# Fitting a nanobody to a helical patch on a Burkholderia protein

How can a binder cover exposed hydrocarbon while accommodating the charges beside it? That was the problem posed by a largely helical site on an sce7725 family protein from Burkholderia pseudomallei. Every structure and binding outcome here is a computational prediction, computed rather than measured by experiment.

Target sequence, possibly a single domain: MYYPYLYARRGEVLAFRDVVNQLKADGTVIPVLEPVSSNISSLRLALDAAKKAAQPAYVVINPFLGKFKDVDDATKAWMIDAVSIVKSNPFVRPTFIAGQNETLPQLRAFVKAWGGREAGVTCPLR

Starting nanobody: QVQLVESGGGLVQVGGSLRLSCVVSGSDFENSFIGWYRQAPGKRREMVADIFNEGFPNYAGSVKGRFTISRDNAKKTSYLQMNNVKPEDTGVYYCRLFDNSAYWGQGTQVTVSS

Here is the predicted structure of the unmutated complex.
């Protein structure tokens, strides 16, 4: 079972969309996407393509929910839309990344918000 | 119609504590930012704290470690716990909901006396 980790920049998100139908449906490869872009349209297209192909994907949510200083309304709107896309796509597995800066209250909030569906916890060493 | 009602403002001594509440109606509260802003006399309104999920608060540097924002989605309510208050915390405190549209409460006065 392989979990390729991608930062969801526009180029990587579009590349995922273009190859999603080539991934095996047996779950041998399940990508992990970390949203890092302010451009919601690329994320929406990639996850729509995964949904159409019945391709599971883990989408990391805590970095973009918890790292912003002085978040303006445009960034807030992006975050609201990204969470909505994750919630609305049954092939998306919301994922908590446990790094050096993540806290037990953040993990508890994640479990409270997402624990009723297939979800991920990961600890990448990068 | 979205309505925000603040309560809990008042007079508090330096070093004391005060808890503000904001009750929201007419909104799907869960997928939104709820926050607290303040305006001191002669100053622009500034962000104090906001929170998108119970585990993801953000704070202005001037209040970090002293104030705690929380939310209760079942009650559609946000709380601002203000500890170790200072004279510079004096101002009108506004509750703000952002769900792609911005909604404001009417404000509650907090006055820190020496």
């Amino acid at each position: 079972m392989y979990y390729p980790y991608l930062y969801a920049r526009r180029g990587e998100v579009l590349a995922f969309r273009d190859v999603v139908n080539q991934l095996k449906a047996d779950g041998t490869v399940i990508p992990v996407l970390e949203p890092v872009s302010s451009n919601i349209s690329s994320l929406r297209l990639a996850l729509d393509a995964a949904k159409k192909a019945a391709q599971p994907a883990y989408v990391v949510i805590n970095p973009f929910l918890g790292k912003f200083k002085d978040v303006d309304d445009a960034t807030k709107a992006w975050m609201i839309d990204a969470v909505s896309i994750v919630k609305s796509n049954p092939f998306v597995r919301p994922t908590f990344i446990a790094g050096q800066n993540e806290t037990l209250p953040q993990l508890r909030a994640f479990v409270k918000a997402w624990g009723g569906r297939e979800a991920g916890v990961t600890c990448p060493l990068r | 119609q979205v309505q925000l009602v603040e309560s809990g403002g008042g007079l508090v001594q330096v070093g004391g504590s005060l808890r503000l509440s904001c009750v929201v109606s007419g909104s799907d509260f869960e997928n939104s930012f709820i926050g607290w802003y303040r305006q001191a006399p002669g100053k622009r309104r500034e962000m104090v704290a906001d929170i998108f999920n119970e585990g993801f608060p953000n704070y202005a540097g001037s209040v970090k470690g002293r104030f705690t924002i929380s939310r209760d989605n079942a009650k559609k309510t946000s709380y601002l716990q203000m500890n170790n208050v200072k004279p510079e915390d004096t101002g009108v405190y506004y509750c703000r909901l952002f769900d792609n549209s911005a909604y404001w409460g009417q404000g509650t006065q907090v006055t820190v006396s020496s």

Numbering runs sequentially along each chain, with no antibody scheme. Mutated positions belong to the nanobody, and the residues they contact belong to the target. Each variant was compared with the parent sequence, the best design up to that point.

## 1. Positions 33, 54 and 55

The first variant changed F to W at position 33 in CDR1, plus E to P at 54 and G to A at 55 in CDR2. F33 had rested on target K76, M79 and I80, E54 formed a salt bridge with K112, and G55 grazed the surface.

Together the mutations were expected to help, and were carried forward. In a shifted pose, W33 added V71 and a hydrogen bond to the K76 backbone. P54 traded the salt bridge for packing on A109, while A55 met A109 and F110 and hydrogen-bonded to Q106 through its backbone. Better surface coverage plausibly contributed, though no mutation was tested alone.

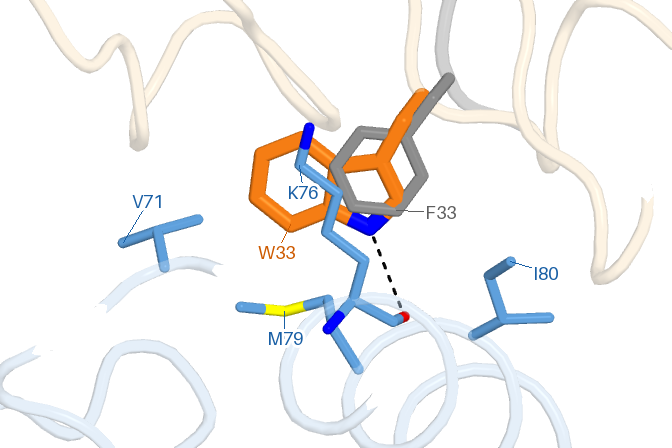
F to W at 33 beside target V71, K76, M79 and I80, with the old side chain gray, the new orange and the target blue. The close-ups each come from a single predicted structure, whose polar contacts are dashed; the text counts only contacts that most of the models share.

## 2. Positions 52, 56 and 96

Next came F to Y at position 52, F to I at 56 and R to K at 96 in CDR3. F52 had covered target M79, I80 and V83, and F56 reached I61, N62, M79 and F96. R96 paired with D73, close to the like-charged K76.

This combination was expected to hurt. Y52 and K96 preserved their contacts, but I56 touched only Q106, making position 56 the likeliest cause.

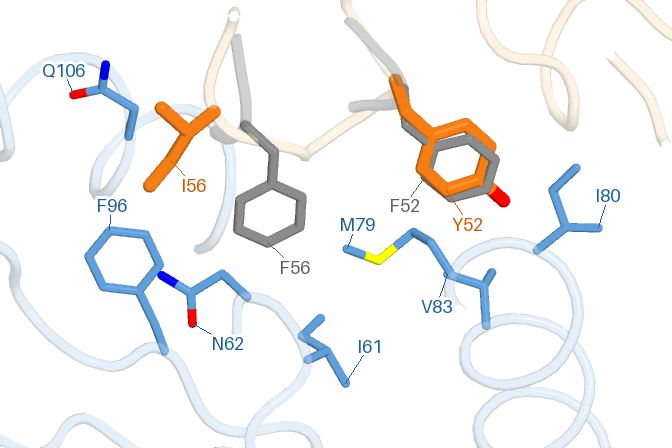
F to I at 56 and F to Y at 52, near target I61, N62, M79, I80 and V83.

## 3. Positions 52 and 57

F to L at position 52 shrank the side chain on target M79, I80 and V83, while P to I at 57 replaced a proline lying against Q106.

Little change was expected, so the parent sequence stayed. L52 let go of V83, and I57 made a backbone hydrogen bond to Q106. An aromatic ring at 52 appeared dispensable.

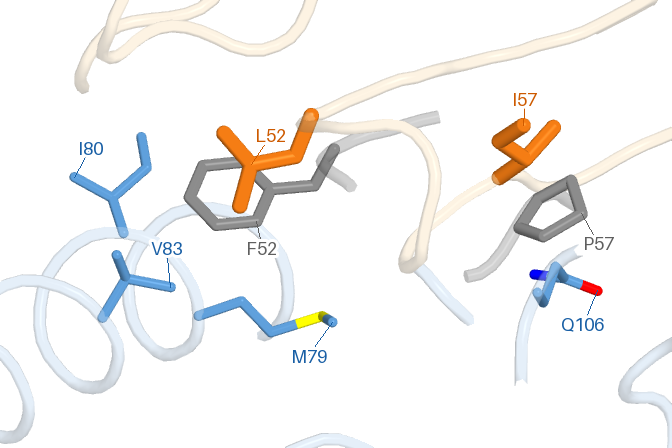
F to L at 52 and P to I at 57, with target M79, I80, V83 and Q106.

## 4. Positions 56 and 96

This variant combined F to W at position 56, which packed around target I61 and N62, with R to Y at 96, the partner of D73.

It was expected to hurt badly, and no reliable binding arrangement emerged. Extra bulk at 56 or the missing positive charge at 96 could have been responsible.

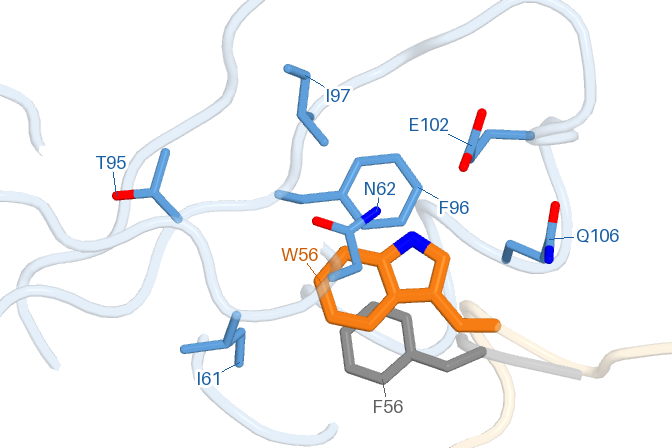
F to W at 56, overlaid on the parent's pose near target I61, N62 and F96.

## 5. Positions 57 and 58

P to L at position 57 and N to F at 58 altered the residues touching target Q106 and V71, respectively.

The pair was expected to make little difference. L57 only brushed Q106, and F58 still lay on V71, its larger ring finding no additional partner.

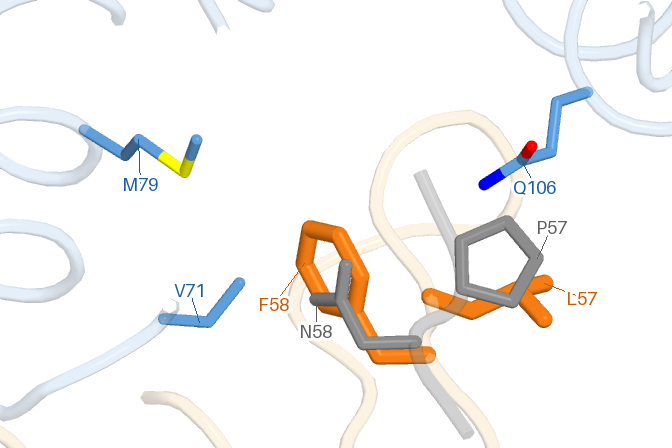
N to F at 58 and P to L at 57, beside target V71, M79 and Q106.

## 6. Positions 57 and 98

P to A at position 57 trimmed the residue against target Q106. F to A at 98 removed a CDR3 ring spanning D73, K76, A77 and I80.

These mutations were expected to hurt severely. A57 had no lasting contact, A98 scarcely reached I80, and the nanobody's A55 lost its packing. Uncovering the helix beneath position 98 was probably the main cost.

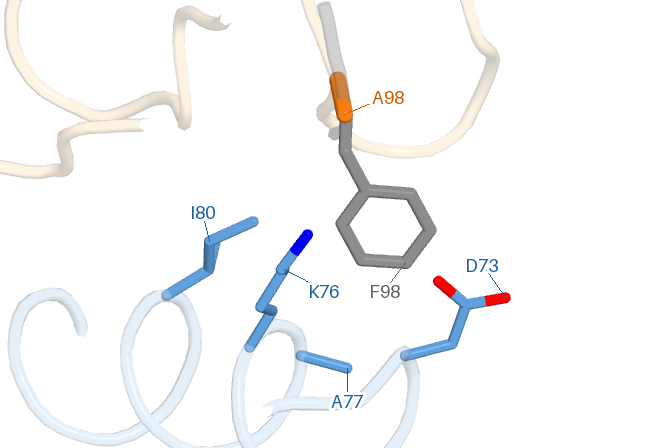
F to A at 98, facing target D73, K76, A77 and I80.

## 7. Positions 50 and 98

D to Y at position 50 replaced the CDR2 acid paired with target K76. It came with F to I at 98, which faced the same helix.

The model gave no dependable pose, and the variant was expected to hurt greatly. Losing both a countercharge and a flat ring around K76 offered a plausible explanation.

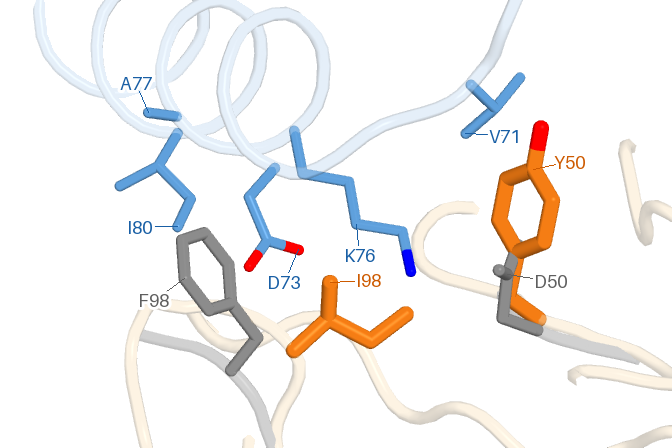
F to I at 98 and D to Y at 50, overlaid on the parent's pose around target D73, K76 and I80.

## 8. Positions 56 and 57

Here F to L at position 56 accompanied P to I at 57. The phenylalanine had touched target I61, N62, M79 and F96, and the proline Q106.

The two were expected to help, and entered the parent sequence. Yet L56 packed only on N62, and I57 hardly met Q106. The contacts did not explain the gain.

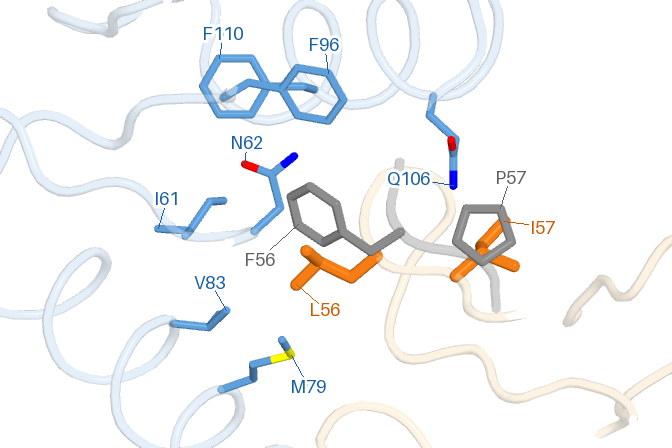
F to L at 56 and P to I at 57, among target I61, N62, M79, F96 and Q106.

## 9. Positions 57 and 98

I to L at position 57 changed a residue skimming target Q106, while F to E at 98 put an acid where the ring had covered D73, K76, A77 and I80.

The variant was expected to hurt. L57 remained peripheral. E98 formed a salt bridge with K76 but sat near the negative D73 and abandoned A77 and I80, so repulsion and lost packing probably outweighed the new pairing.

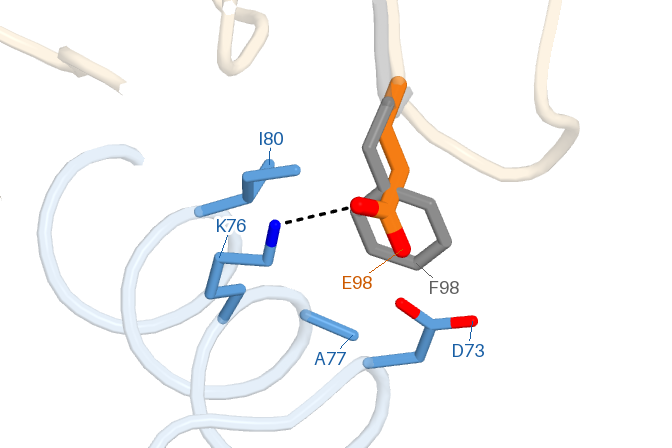
F to E at 98, with target D73, K76, A77 and I80.

## 10. Positions 52 and 101

F to L at position 52, then resting on target I80 and V83, was combined with S to R at 101, a CDR3 residue with no consistent contact.

This pairing was expected to help and became the parent sequence. L52 packed on M79 and I80, and the nanobody's A55 regained a backbone hydrogen bond to Q106 that had lapsed in variant 8. R101 made no stable contact. CDR2 may have seated better, but the leucine had brought no gain in variant 3, so the credit remained uncertain.

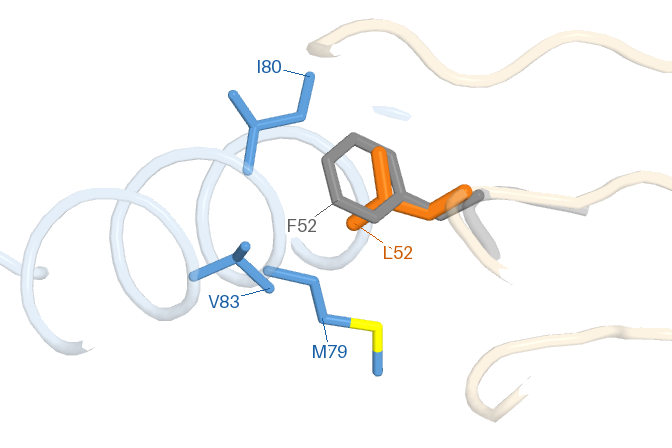
F to L at 52, against target M79, I80 and V83.

## 11. Positions 55 and 96

A to E at position 55 lengthened a residue touching target Q106, A109 and F110, and R to K at 96 exchanged the base paired with D73.

No appreciable effect was expected. E55 added a hydrogen bond to W114, and K96 maintained the salt bridge, suggesting that either base could serve.

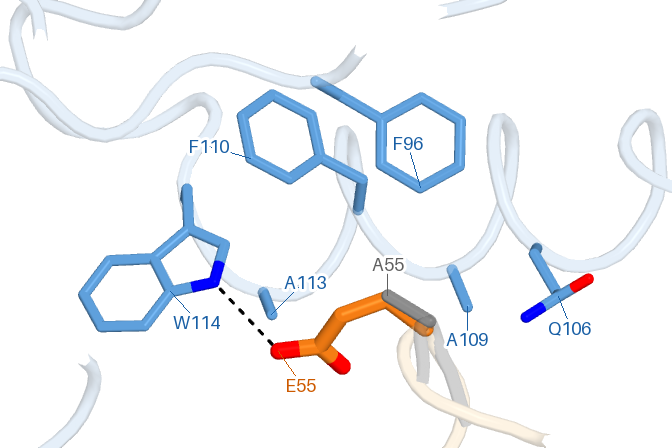
A to E at 55, near target Q106, A109, F110 and W114.

## 12. Positions 31 and 55

N to I at position 31 removed an amide hydrogen-bonded to target K87. A to Y at 55 placed a ring beside A109 and F110.

The variant was expected to perform much like its parent. I31 barely reached I80, while Y55 added I61, A113 and W114. Gain and loss may have cancelled, or neither mattered much.

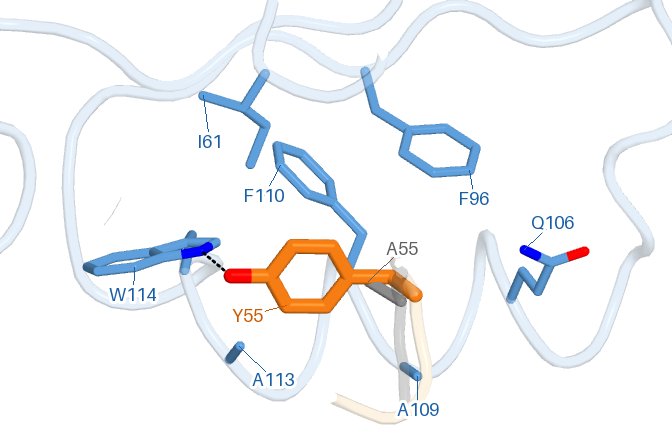
A to Y at 55, among target I61, A109, F110, A113 and W114.

## 13. Positions 55 and 98

A to E at position 55, beside target A109 and F110, returned with F to Y at 98, over D73, K76, A77 and I80.

These were expected neither to help nor to hurt. E55 again hydrogen-bonded to W114, and Y98 retained all but I80. Keeping a ring at 98 seemed sufficient.

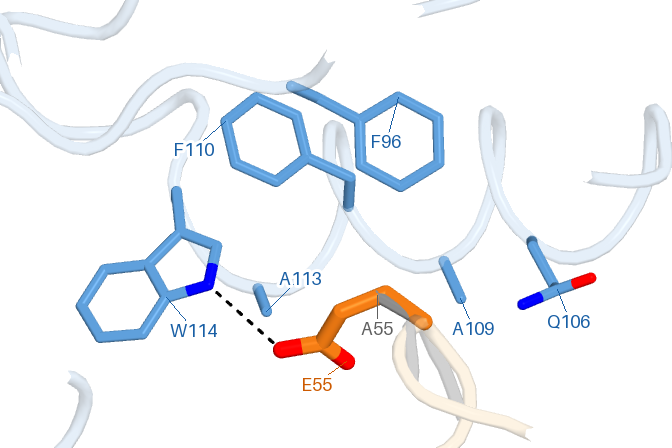
A to E at 55, shown with target Q106, A109, F110 and W114.

## 14. Positions 54 and 56

P to Q at position 54 replaced a proline grazing target Q106 and A109, and L to W at 56 enlarged the residue on N62.

They were expected to hurt substantially. W56 engaged I61, N62, M79 and V83, but Q54 made only glancing contacts and the nanobody's A55 lost its hydrogen bond. The bulky ring or the loss of proline's rigidity may have disturbed the loop.

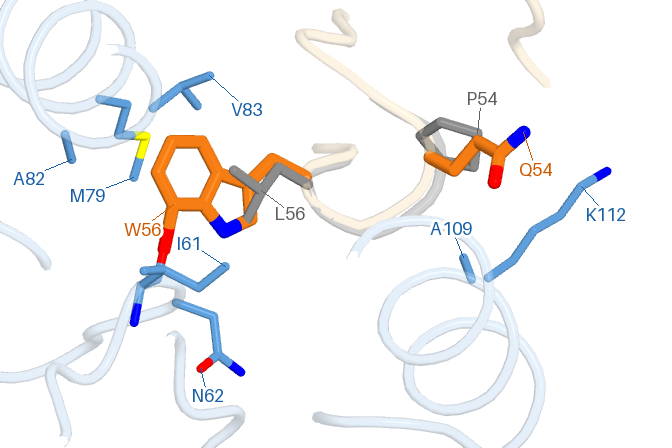
L to W at 56 and P to Q at 54, near target I61, N62, M79, V83 and A109.

## 15. Positions 52 and 54

L to M at position 52, on target M79 and I80, joined P to L at 54, at the edge of Q106 and A109.

Although expected to hurt, this variant gained a contact between M52 and V83. L54 only brushed A109, and the neighboring A55 again lost its hydrogen bond, hinting that proline helped shape the loop.

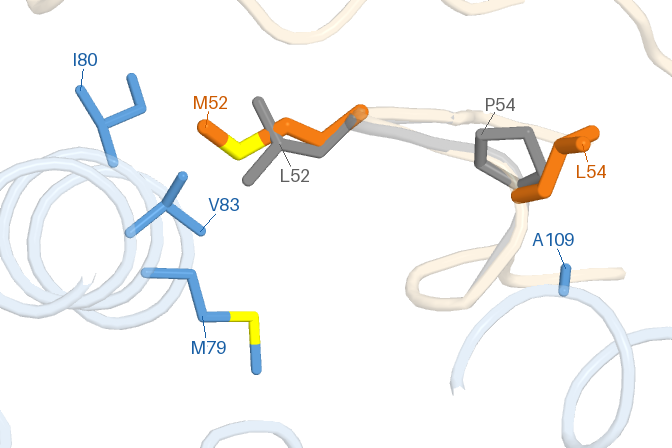
L to M at 52 and P to L at 54, with target M79, I80, V83 and A109.

## 16. Positions 50 and 56

D to L at position 50 removed the acid facing target K76, and L to S at 56 shortened the side chain on N62.

Both together were expected to hurt sharply, leaving no trustworthy pose. As in variant 7, the missing salt bridge was a suspect, though never isolated.

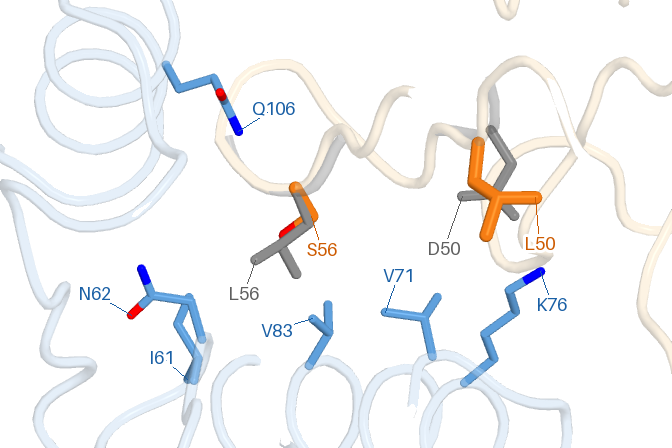
L to S at 56 and D to L at 50, overlaid on the parent's pose near target N62 and K76.

## 17. Positions 31, 96 and 98

The mutations were N to M at position 31, R to Y at 96 and F to N at 98. The original residues had, respectively, hydrogen-bonded to target K87, paired with D73 and covered the adjoining helix surface.

The trio was expected to hurt heavily. M31 found I80, V83 and S84, but Y96 and N98 made only faint contacts, and the nanobody's Y37 lost a hydrogen bond to K76. New CDR1 packing apparently could not replace the CDR3 interactions.

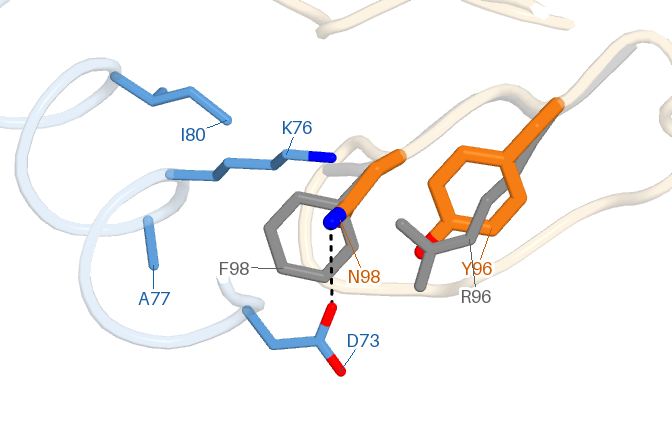
F to N at 98 and R to Y at 96, facing target D73, K76, A77 and I80.

## 18. Positions 56 and 99

L to F at position 56, on target N62, was paired with D to H at 99, which just touched I80.

This was expected to hurt. F56 added I61 and M79, and H99 packed on I80, so the contacts offered no explanation. The result was nevertheless consistent with the preference for leucine suggested by variant 8.

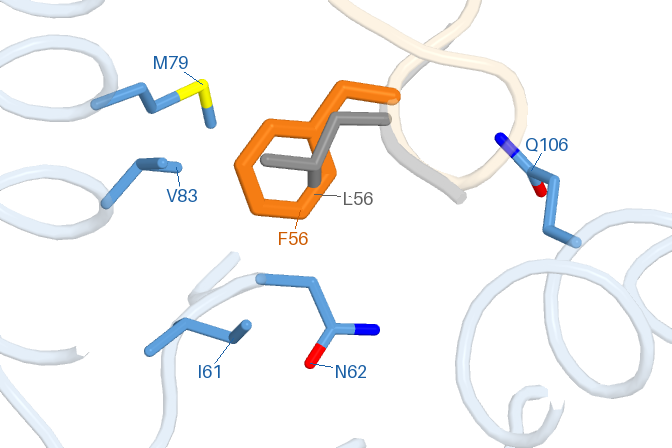
L to F at 56, beside target I61, N62, M79, V83 and Q106.

## 19. Positions 52 and 98

L to S at position 52 and F to V at 98 reduced two side chains that shared target I80, the first also covering M79 and the second D73, K76 and A77.

The reductions were expected to hurt markedly. S52 had no persistent contact and V98 kept only K76, probably leaving too much hydrophobic surface uncovered.

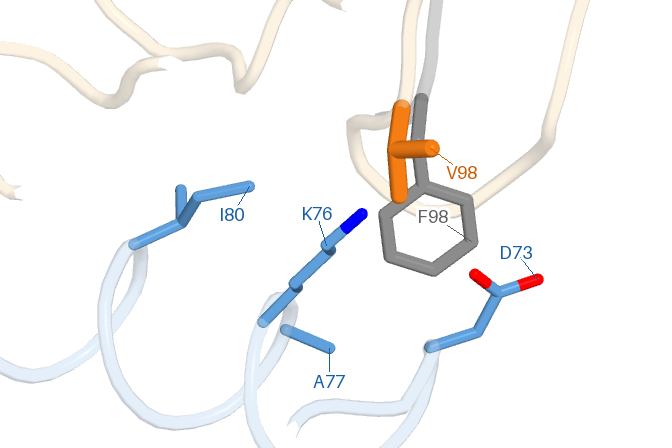
F to V at 98, with target D73, K76, A77 and I80.

## What the target asked of a binder

The best design was variant 10, which combined the mutations of variants 1, 8 and 10. It had a confidently modelled interface and was expected to bind far better than the start.

Final nanobody: QVQLVESGGGLVQVGGSLRLSCVVSGSDFENSWIGWYRQAPGKRREMVADILNPALINYAGSVKGRFTISRDNAKKTSYLQMNNVKPEDTGVYYCRLFDNRAYWGQGTQVTVSS

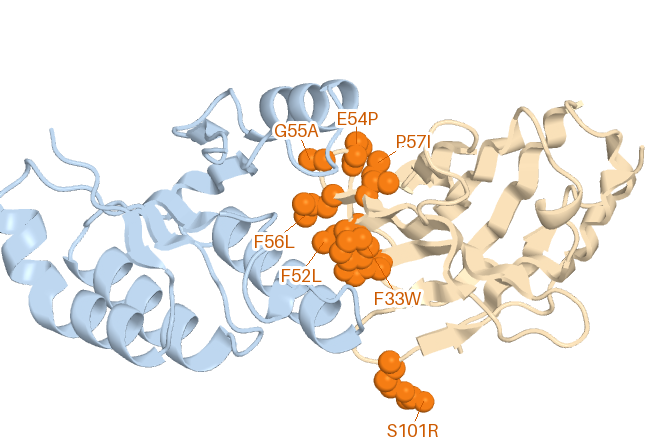
The final complex, with the target pale blue, the nanobody pale orange and the side chains that differ from the start as orange spheres.

The predictions favored hydrophobic cover for the target helix running through K76, M79 and I80: tryptophan at nanobody position 33, leucine at 52, and phenylalanine or tyrosine at 98. They also favored matching its charges, with D50 facing target K76 and arginine or lysine at 96 facing target D73.

In CDR2, the preferred combination was proline at 54, leucine at 56 and isoleucine at 57. Alanine sufficed at 55, and larger residues there or at 58 brought no clear gain. R101 was retained without a visible role.

Because mutations always came in groups, these preferences remained inferences. The predictions argued against losing the ring at 98, removing either salt bridge, placing serine at 52 or 56, putting tryptophan at 56, or replacing the proline at 54. Additional contacts alone were a poor guide to predicted binding.